Changing a minibinder against bacterial shikimate kinase

Target, shikimate kinase: MRGAGRARRLAEACASMRPGFISAPDSTRNREPMLESDEQPSPPAATDATDTPPIVLVGLMGAGKSAVGRRLARVLGRPFRDADDAIVEAAGMSIPEIFERYGEPAFRELERRVVAALLEERGTVIALGGGAFIDPQTRALVRSRAISIWIEADLEILVERTARKPGSRPLLARGEPRDVLRRLMEARYPIYAEADFRVKTGNGPVDEVVAQILRILEERRSAR

Starting binder: MSKELSERLNKLGQRIYKVIGDPELSFKLDKEIRKMVLAQKTLKERIEFIDRVMEALDKIEKED

Computed backbone of the complex, before any changes:
């Protein structure tokens, strides 16, 4: 792939800017395979006696996706993955840093790759960042490989919960938080509605949302 | 770090990403190259190093 060869040539050029370096022609560019080590865009592992697709939680920042996801995973005895954490690990920097240095389009490209890789992990519960399901490629992949659940919250709940972590969400820094969240709801809720299921969160305990999800999963399993 | 140097390093990172295209490779290379820039002793030397990297990126982009 073009990127890996260009990366090698850049690294060689930068190394040659040091004293004593003598550059050789880069004949290995023609022999280098594409960068395909740990990240495959292939479908999940072949179905066996345990047909356990990933469970993906979608919804706006402040909806409680990580809290619900961690509790749900614990009840099911399954791993939990937070996509934003996986992005930070892959990038080696925070999400605000990615936005500042490279902008939103670069963040979204990394996000697509990270989420595709997470979807290959069977049996996981995955909390997506608020913008991931908005991407048509990610949405198609989630709909084909996973059980998707929209965690819906009213505006007041989103405002209250996002206020607890100021500065962690680059999109919220663009204006008054309530107005930003209202615009995101108007733009995104029709898209989140494409998820397989919807549960509403309120001021009650996380366990109420988890119980609703467990009932949905049991009803789905019984109807198969 | 001066505001000018920070802005130039950010532009360099954006240019690396544009030319390389792969975010994981680009972000790692940007991190390594930033270390090389900051290892230079003076602001003038740091900016000259950035300019040379920018020239190398232009050459790589055109050689396709």
């Amino acid at each position: 792939m073009r990127g890996a060869g260009r990366a090698r040539r850049l690294a060689e050029a930068c190394a040659s800017m040091r004293p004593g370096f003598i550059s050789a022609p880069d004949s290995t560019r023609n022999r280098e395979p594409m960068l395909e080590s740990d990240e495959q865009p292939s479908p999940p592992a072949a179905t066996d006696a345990t047909d356990t697709p990933p469970i993906v939680l979608v919804g706006l920042m402040g909806a409680g996706k990580s809290a619900v996801g961690r509790r749900l995973a614990r009840v099911l005895g399954r791993p939990f993955r937070d996509a934003d954490d996986a992005i930070v690990e892959a990038a080696g920097m925070s999400i605000p840093e990615i936005f500042e240095r490279y902008g939103e389009p670069a963040f979204r490209e990394l996000e697509r790759r990270v989420v595709a890789a997470l979807l290959e992990e069977r049996g996981t519960v995955i909390a997506l960042g608020g913008g991931a399901f908005i991407d048509p490629q990610t949405r198609a992949l989630v709909r084909s490989r996973a059980i998707s659940i929209w965690i819906e919250a009213d505006l007041e709940i989103l405002v209250e919960r996002t206020a607890r972590k100021p500065g962690s969400r680059p999109l919220l820094a663009r204006g008054e938080p309530r107005d930003v969240l209202r615009r995101l709801m108007e733009a995104r809720y029709p898209i989140y509605a494409e998820a397989d299921f919807r549960v509403k969160t309120g001021n009650g305990p996380v366990d109420e949302v988890v119980a609703q999800i467990l009932r949905i999963l049991e009803e789905r399993r019984s109807a198969r | 770090m001066s505001k000018e140097l920070s802005e130039r390093l950010n532009k360099l990172g954006q240019r690396i990403y544009k030319v390389i295209g792969d975010p994981e490779l680009s972000f790692k290379l940007d991190k390594e190259i930033r270390k090389m820039v900051l290892a230079q002793k003076t602001l003038k030397e740091r900016i000259e190093f950035i300019d040379r990297v920018m020239e190398a990126l232009d050459k790589i982009e055109k050689e396709d």

The binder's three helices span two parts of the target. One is a helix near the target's N-terminus, where A7, L10, C14 and M17 offer a hydrophobic surface beside the positive R6 and R9. The other mixes the target's hydrophobic A91, I98, Y102 and L110 with its charged R101, E109 and R113.

Every structure and binding effect described here is computed, not measured. Each variant changes binder residues in the current lead, initially the starting binder, and replaces that lead only if it ranks better.

1. Binder D30, in helix 2, hydrogen-bonds to target Y102. How does predicted binding shift, if at all, with D30->Y? Result: It shifts downward. The tyrosine rests against target M93 and R101 and hydrogen-bonds to R101, but the bond to Y102 is gone, and binder F27 loses target M93. The ring may crowd a spot that suits a short polar group.

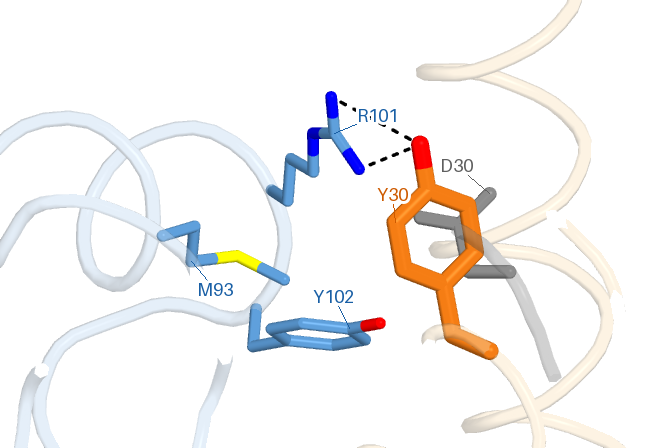
D30->Y beside target M93, R101 and Y102, with the old side chain gray, the new one orange and target residues blue. The close-ups each come from a single predicted structure, whose polar contacts are dashed; the description keeps to bonds found in a majority of the models.

2. Binder M36, in helix 2, lies against target C14. Does M36->K bring stronger predicted binding than the current lead's? Result: No, it is about the same, so M36 stays. Lysine only grazes target C14 and A15, while binder Q40 gains contact with target P19, perhaps offsetting the lost packing.

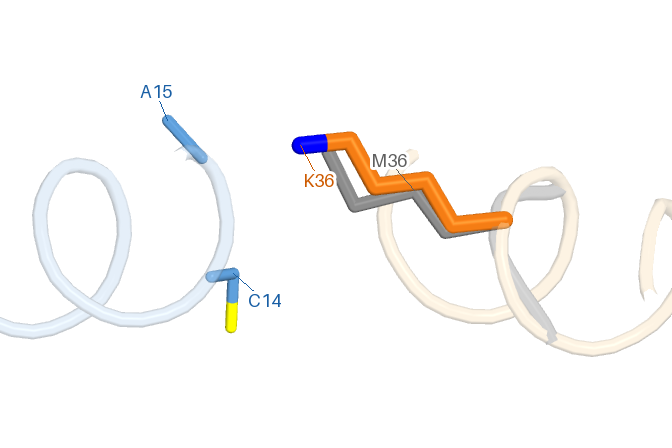
M36->K near target C14 and A15, with the old binder laid onto the new pose.

3. Binder Q14 hydrogen-bonds to the backbone of target R101, M36 touches target C14, and D64 forms salt bridges with target R6 and R9. Which word describes the predicted binding effect of Q14->V, M36->Y and D64->Y together? Result: Decline. No reliable bound arrangement emerges. Valine's side chain cannot hydrogen-bond and tyrosine lacks aspartate's charge, but no single change can be blamed.

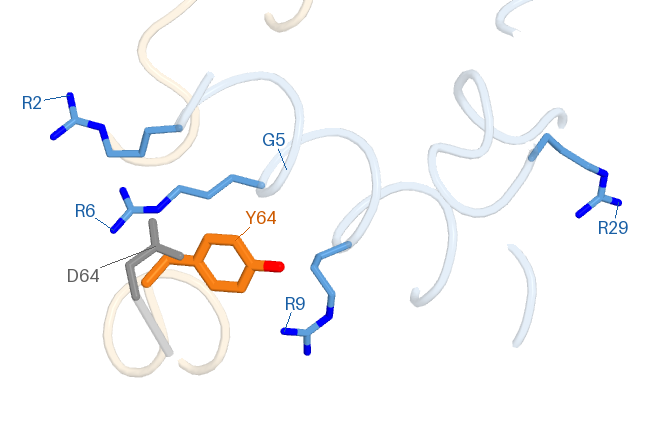
D64->Y near target R2, R6 and R9.

4. Binder I20, in helix 1, nestles against target G3, R6 and A7. Is I20->Y expected to enhance or reduce affinity? Result: It is expected to reduce it. The binder's placement becomes uncertain. Glycine and alanine let helices approach closely, probably leaving too little room for tyrosine.

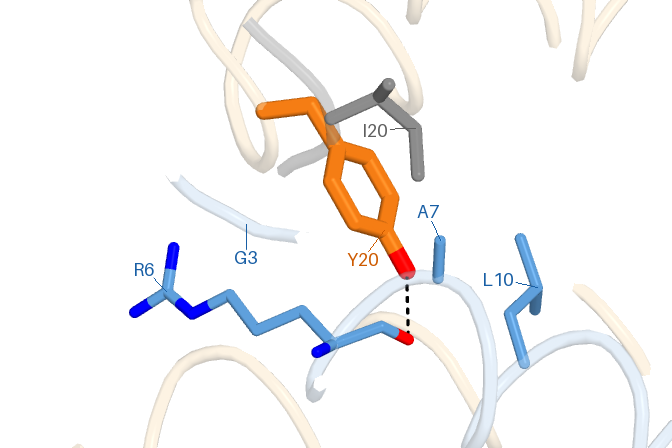
I20->Y beside target G3, R6, A7 and L10.

5. Binder I60, in helix 3, sits against target R6, R9 and L10. Does I60->K weaken or strengthen the modelled association? Result: It weakens it. There is no dependable pose to inspect, but a positive charge between two arginines is likely to be repelled.

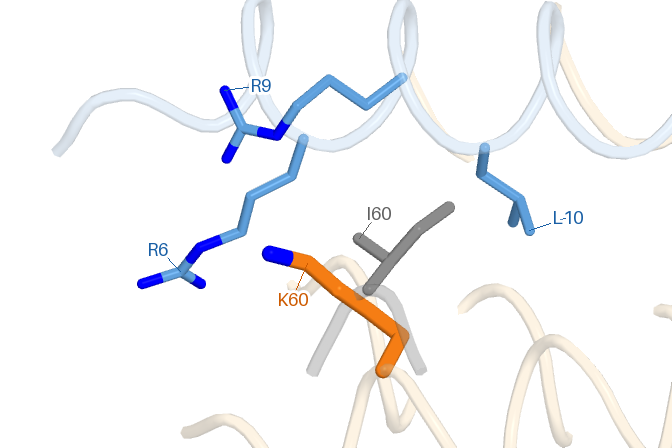
I60->K among target R6, R9 and L10.

6. Binder Y17, in helix 1, contacts target Y102 and A106 and hydrogen-bonds to target E109. Which way, if any, does predicted binding shift with Y17->A? Result: It shifts upward, and this variant becomes the current lead. Alanine still touches target Y102. Binder N10 now reaches target E100, while binder Q14 meets target Y102 and makes a backbone-to-backbone hydrogen bond with target R101. Removing the ring may let helix 1 settle more comfortably, outweighing the lost bond to E109.

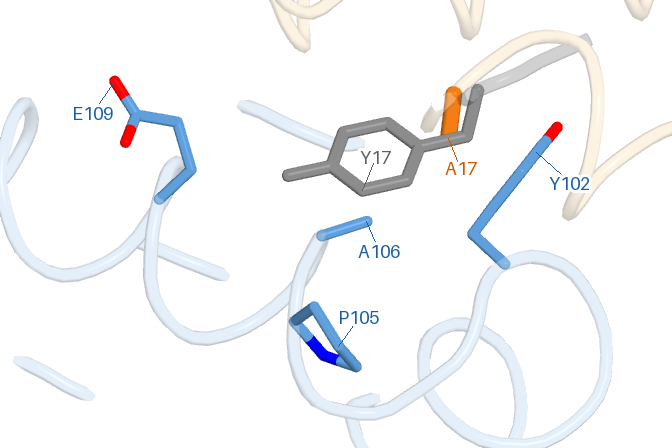
Y17->A near target Y102, A106 and E109.

7. In the current lead, binder D30 both touches and hydrogen-bonds to target Y102. Does D30->E bring stronger predicted binding? Result: No, it weakens greatly. Glutamate keeps the hydrogen bond and adds a salt bridge to target R101, yet binder N10 and Q14 lose their newly gained contacts. The extra carbon may disturb the seating of helix 1, costing more than the salt bridge returns.

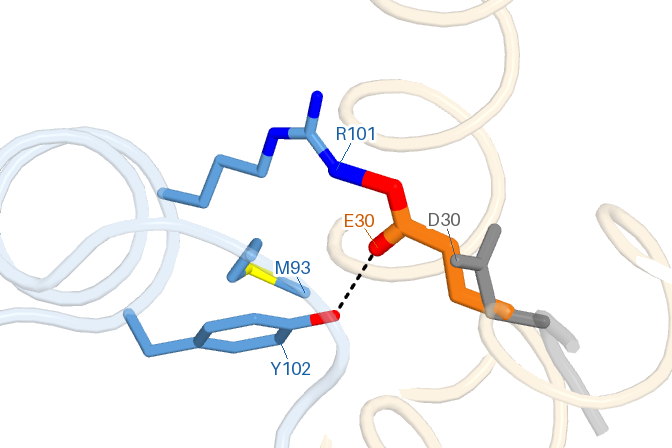
D30->E beside target M93, R101 and Y102.

8. Binder E24, in helix 2, has no consistent target partner. What is the predicted binding consequence of E24->S? Result: Decline, and a large one. Serine touches target A90, while binder N10, Q14 and A17 lose contacts with target E100, R101 and Y102, respectively. The local contacts do not explain why helix 1 is affected.

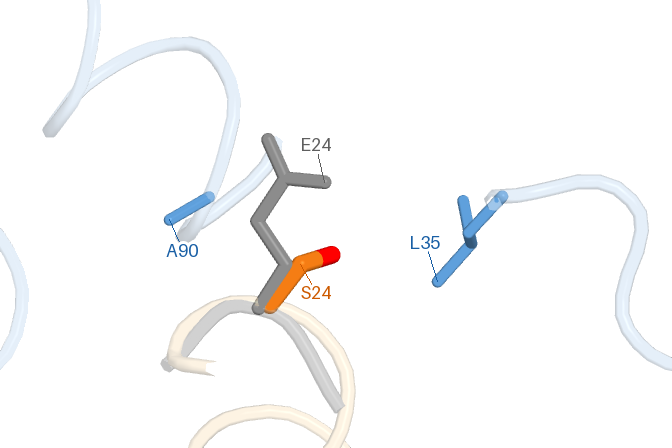
E24->S near target L35 and A90, with the old binder laid onto the new pose.

9. Binder F27 lies against target A91, I98 and Y102, M36 against target C14 and R18, and I60 against target R6, R9 and L10. Are F27->R, M36->F and I60->S together expected to enhance or reduce affinity? Result: They are expected to reduce it sharply. The binder cannot be placed reliably. Swapping two hydrophobic contact residues for polar ones is a plausible cause, though the three changes are not separated.

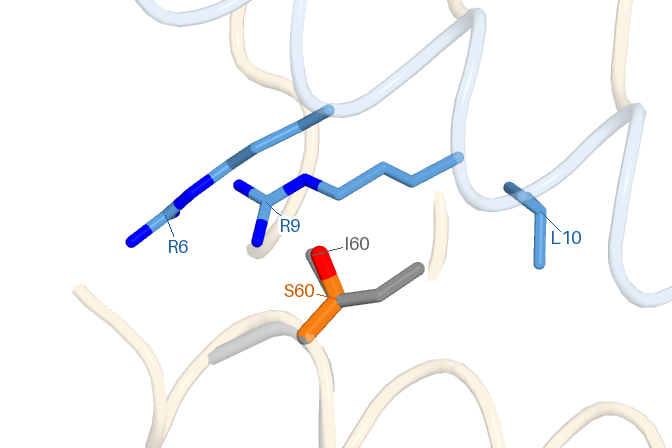
I60->S near target R6, R9 and L10, with the variant laid onto the earlier design's pose.

10. Binder Q14 bonds to the backbone of target E100 and R101 and touches target Y102. Binder F27 covers target A91, I98 and Y102, and M36 meets target C14 and R18. Do Q14->F, F27->Y and M36->K weaken or strengthen the modelled association? Result: They weaken it greatly, leaving no trustworthy pose. M36->K alone is about neutral in the starting binder, so suspicion falls on losing glutamine's amide or pushing a hydroxyl into a hydrophobic patch.

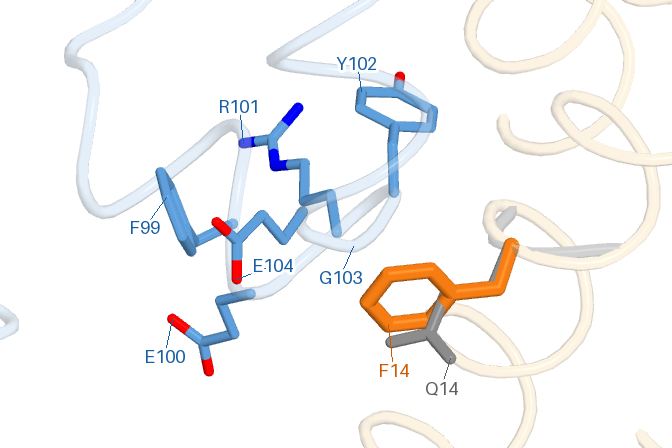
Q14->F near target E100, R101 and Y102, with the variant laid onto the earlier design's pose.

11. Binder I60 spans target R6, R9 and L10. How does predicted binding shift, if at all, with I60->A? Result: It shifts downward. Alanine still touches target R6 and bonds through its backbone to target R9, and binder E32 gains target F21. A lone methyl group probably covers too little of this surface.

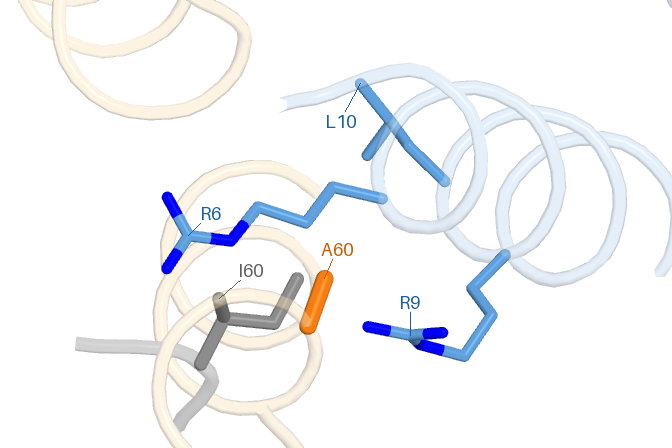
I60->A among target R6, R9 and L10.

12. Binder D22, in a loop, forms a salt bridge with target R113, and I60 contacts target R6, R9 and L10. The binder's terminal D64 touches target R2 and pairs with target R6. Do D22->I, I60->V and D64->T bring stronger predicted binding? Result: No, it roughly matches that of the current lead, which stays. Isoleucine meets target G3, valine keeps target R6 and R9, and threonine just brushes target R2. Binder E24 takes over the bridge to target R113, and binder E61 bonds through its backbone to target R6, so gains may balance losses.

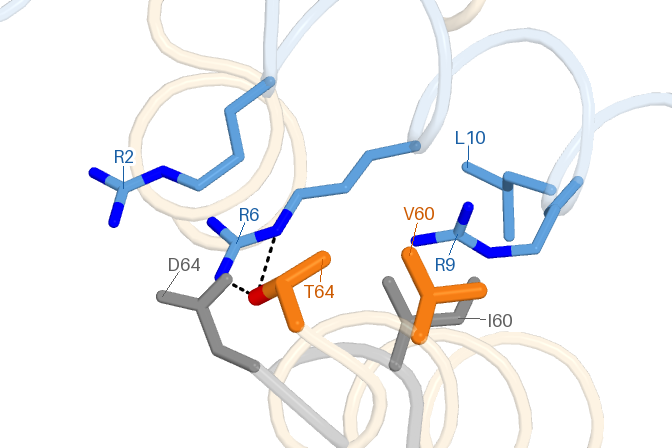
I60->V and D64->T near target R2, R6, R9 and L10.

13. Binder P23, at the start of helix 2, fits against target E109, L110 and R113. Which word sums up the predicted binding effect of P23->V? Result: Decline, a steep one. No convincing complex is found. Proline restricts the backbone and suits a helix's first turn, so valine may fail to preserve the local shape.

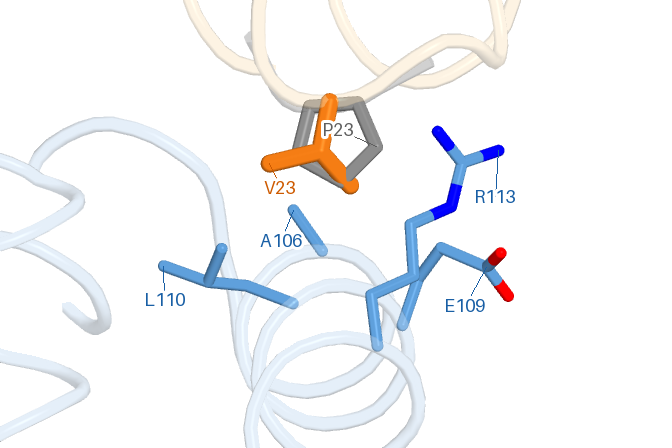
P23->V near target E109, L110 and R113, with the variant laid onto the earlier design's pose.

14. Binder L25 contacts target A4 and A7, R34 lies against the like-charged target R101, and E61 grazes target R6. Are L25->V, R34->E and E61->R expected to enhance or reduce affinity? Result: They are expected to reduce it greatly. Glutamate forms a salt bridge with target R101, but valine scarcely reaches target A7 and arginine only skims target R6. Binder N10 and Q14 lose their packing on target E100 and Y102 as their hydrogen bonds rearrange. Lost packing may outweigh the charge pair, though no change is isolated.

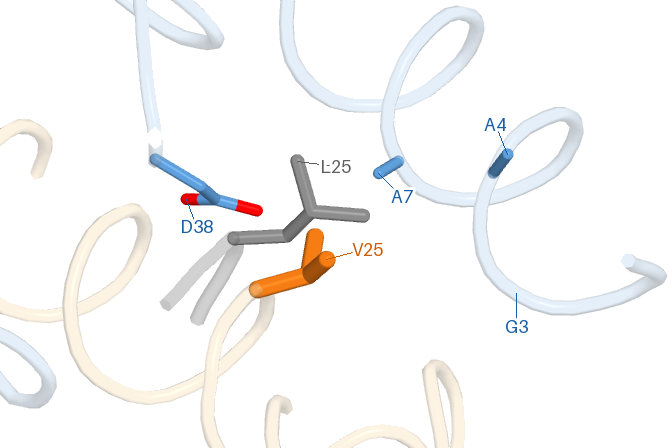
L25->V near target G3, A4 and A7.

15. Binder N10, in helix 1, touches target E100. Does N10->I weaken or strengthen the modelled association? Result: It weakens it greatly. The binder shifts, isoleucine finds no lasting partner, and binder Q14 loses target Y102. The change seems to give up the existing fit without supplying another anchor.

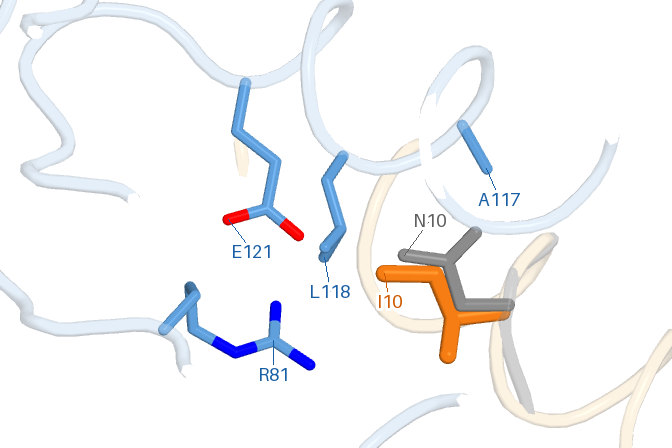
N10->I with target R81, A117, L118 and E121, the old binder laid onto the new pose.

16. Binder F27 contacts target A91, I98 and Y102, R52 rests on target M17, and E61 lightly touches target R6. How does predicted binding shift, if at all, with F27->D, R52->D and E61->I? Result: It shifts far downward, and the pose is unresolved. Two short, charged aspartates probably suit these hydrophobic surfaces poorly, but each change's share is unknown.

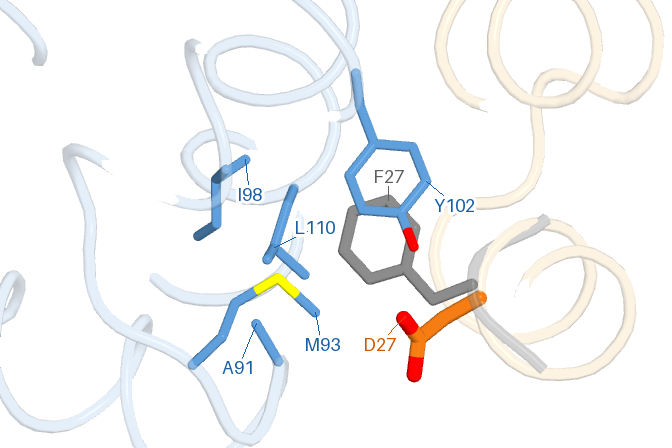
F27->D near target A91, I98 and Y102, with the variant laid onto the earlier design's pose.

17. Binder N10 touches target E100, D22 pairs with target R113, and E24 has no regular partner. Do N10->F, D22->L and E24->S bring stronger predicted binding? Result: Yes, much stronger, and this variant becomes the current lead. The pose shifts, and phenylalanine settles on target A91, I98, Y102 and A106, largely the patch vacated by binder F27, which moves to target A90 and R113. Leucine meets target G3, while serine contacts target A116 and A117 and hydrogen-bonds to target E120. Two aromatic anchors may grip more surface than one. No single change earns the credit, and since E24->S alone fares badly, its effect appears to depend on the others.

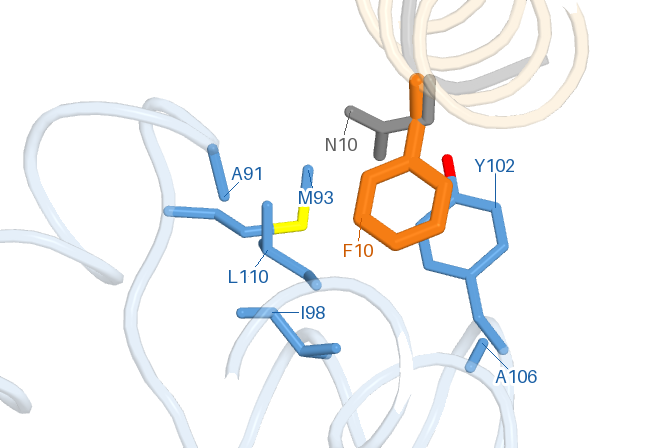
N10->F near target A91, I98, Y102 and A106, with the old binder laid onto the new pose.

The best design overall is variant 17, which carries N10->F, Y17->A, D22->L and E24->S. It is predicted to bind far better than the starting binder, with a confidently modelled interface.

Final binder: MSKELSERLFKLGQRIAKVIGLPSLSFKLDKEIRKMVLAQKTLKERIEFIDRVMEALDKIEKED

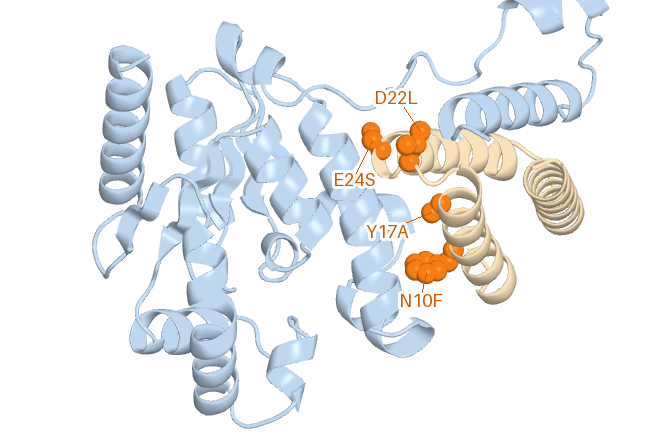
The final complex, with the target pale blue, the binder pale orange and side chains that differ from the start as orange spheres.

The predictions favor close hydrophobic packing along the target's N-terminal helix, supplied by binder I20, L22, L25, L29, I33, F49, V53, L57 and I60. Position 20 prefers isoleucine to a tyrosine ring, and position 60 prefers a branched hydrophobic side chain to alanine or lysine. Binder E63 and D64 pair with target R9 and R6, although D64 appears replaceable in at least one combination.

On the other part of the site, the favored design has aromatic F10 on the target's I98 and Y102 patch and F27 beside target V114 and A117, with a small residue at binder position 17 and proline at 23. In that pose, binder S24 and K28 engage target E120, and the short acid D30 pairs with target R113.

The predictions discourage longer side chains at binder position 30, N10->I or E24->S alone, and combinations that put a charge at 27. They also suggest that an added salt bridge is a poor trade when it costs packing elsewhere.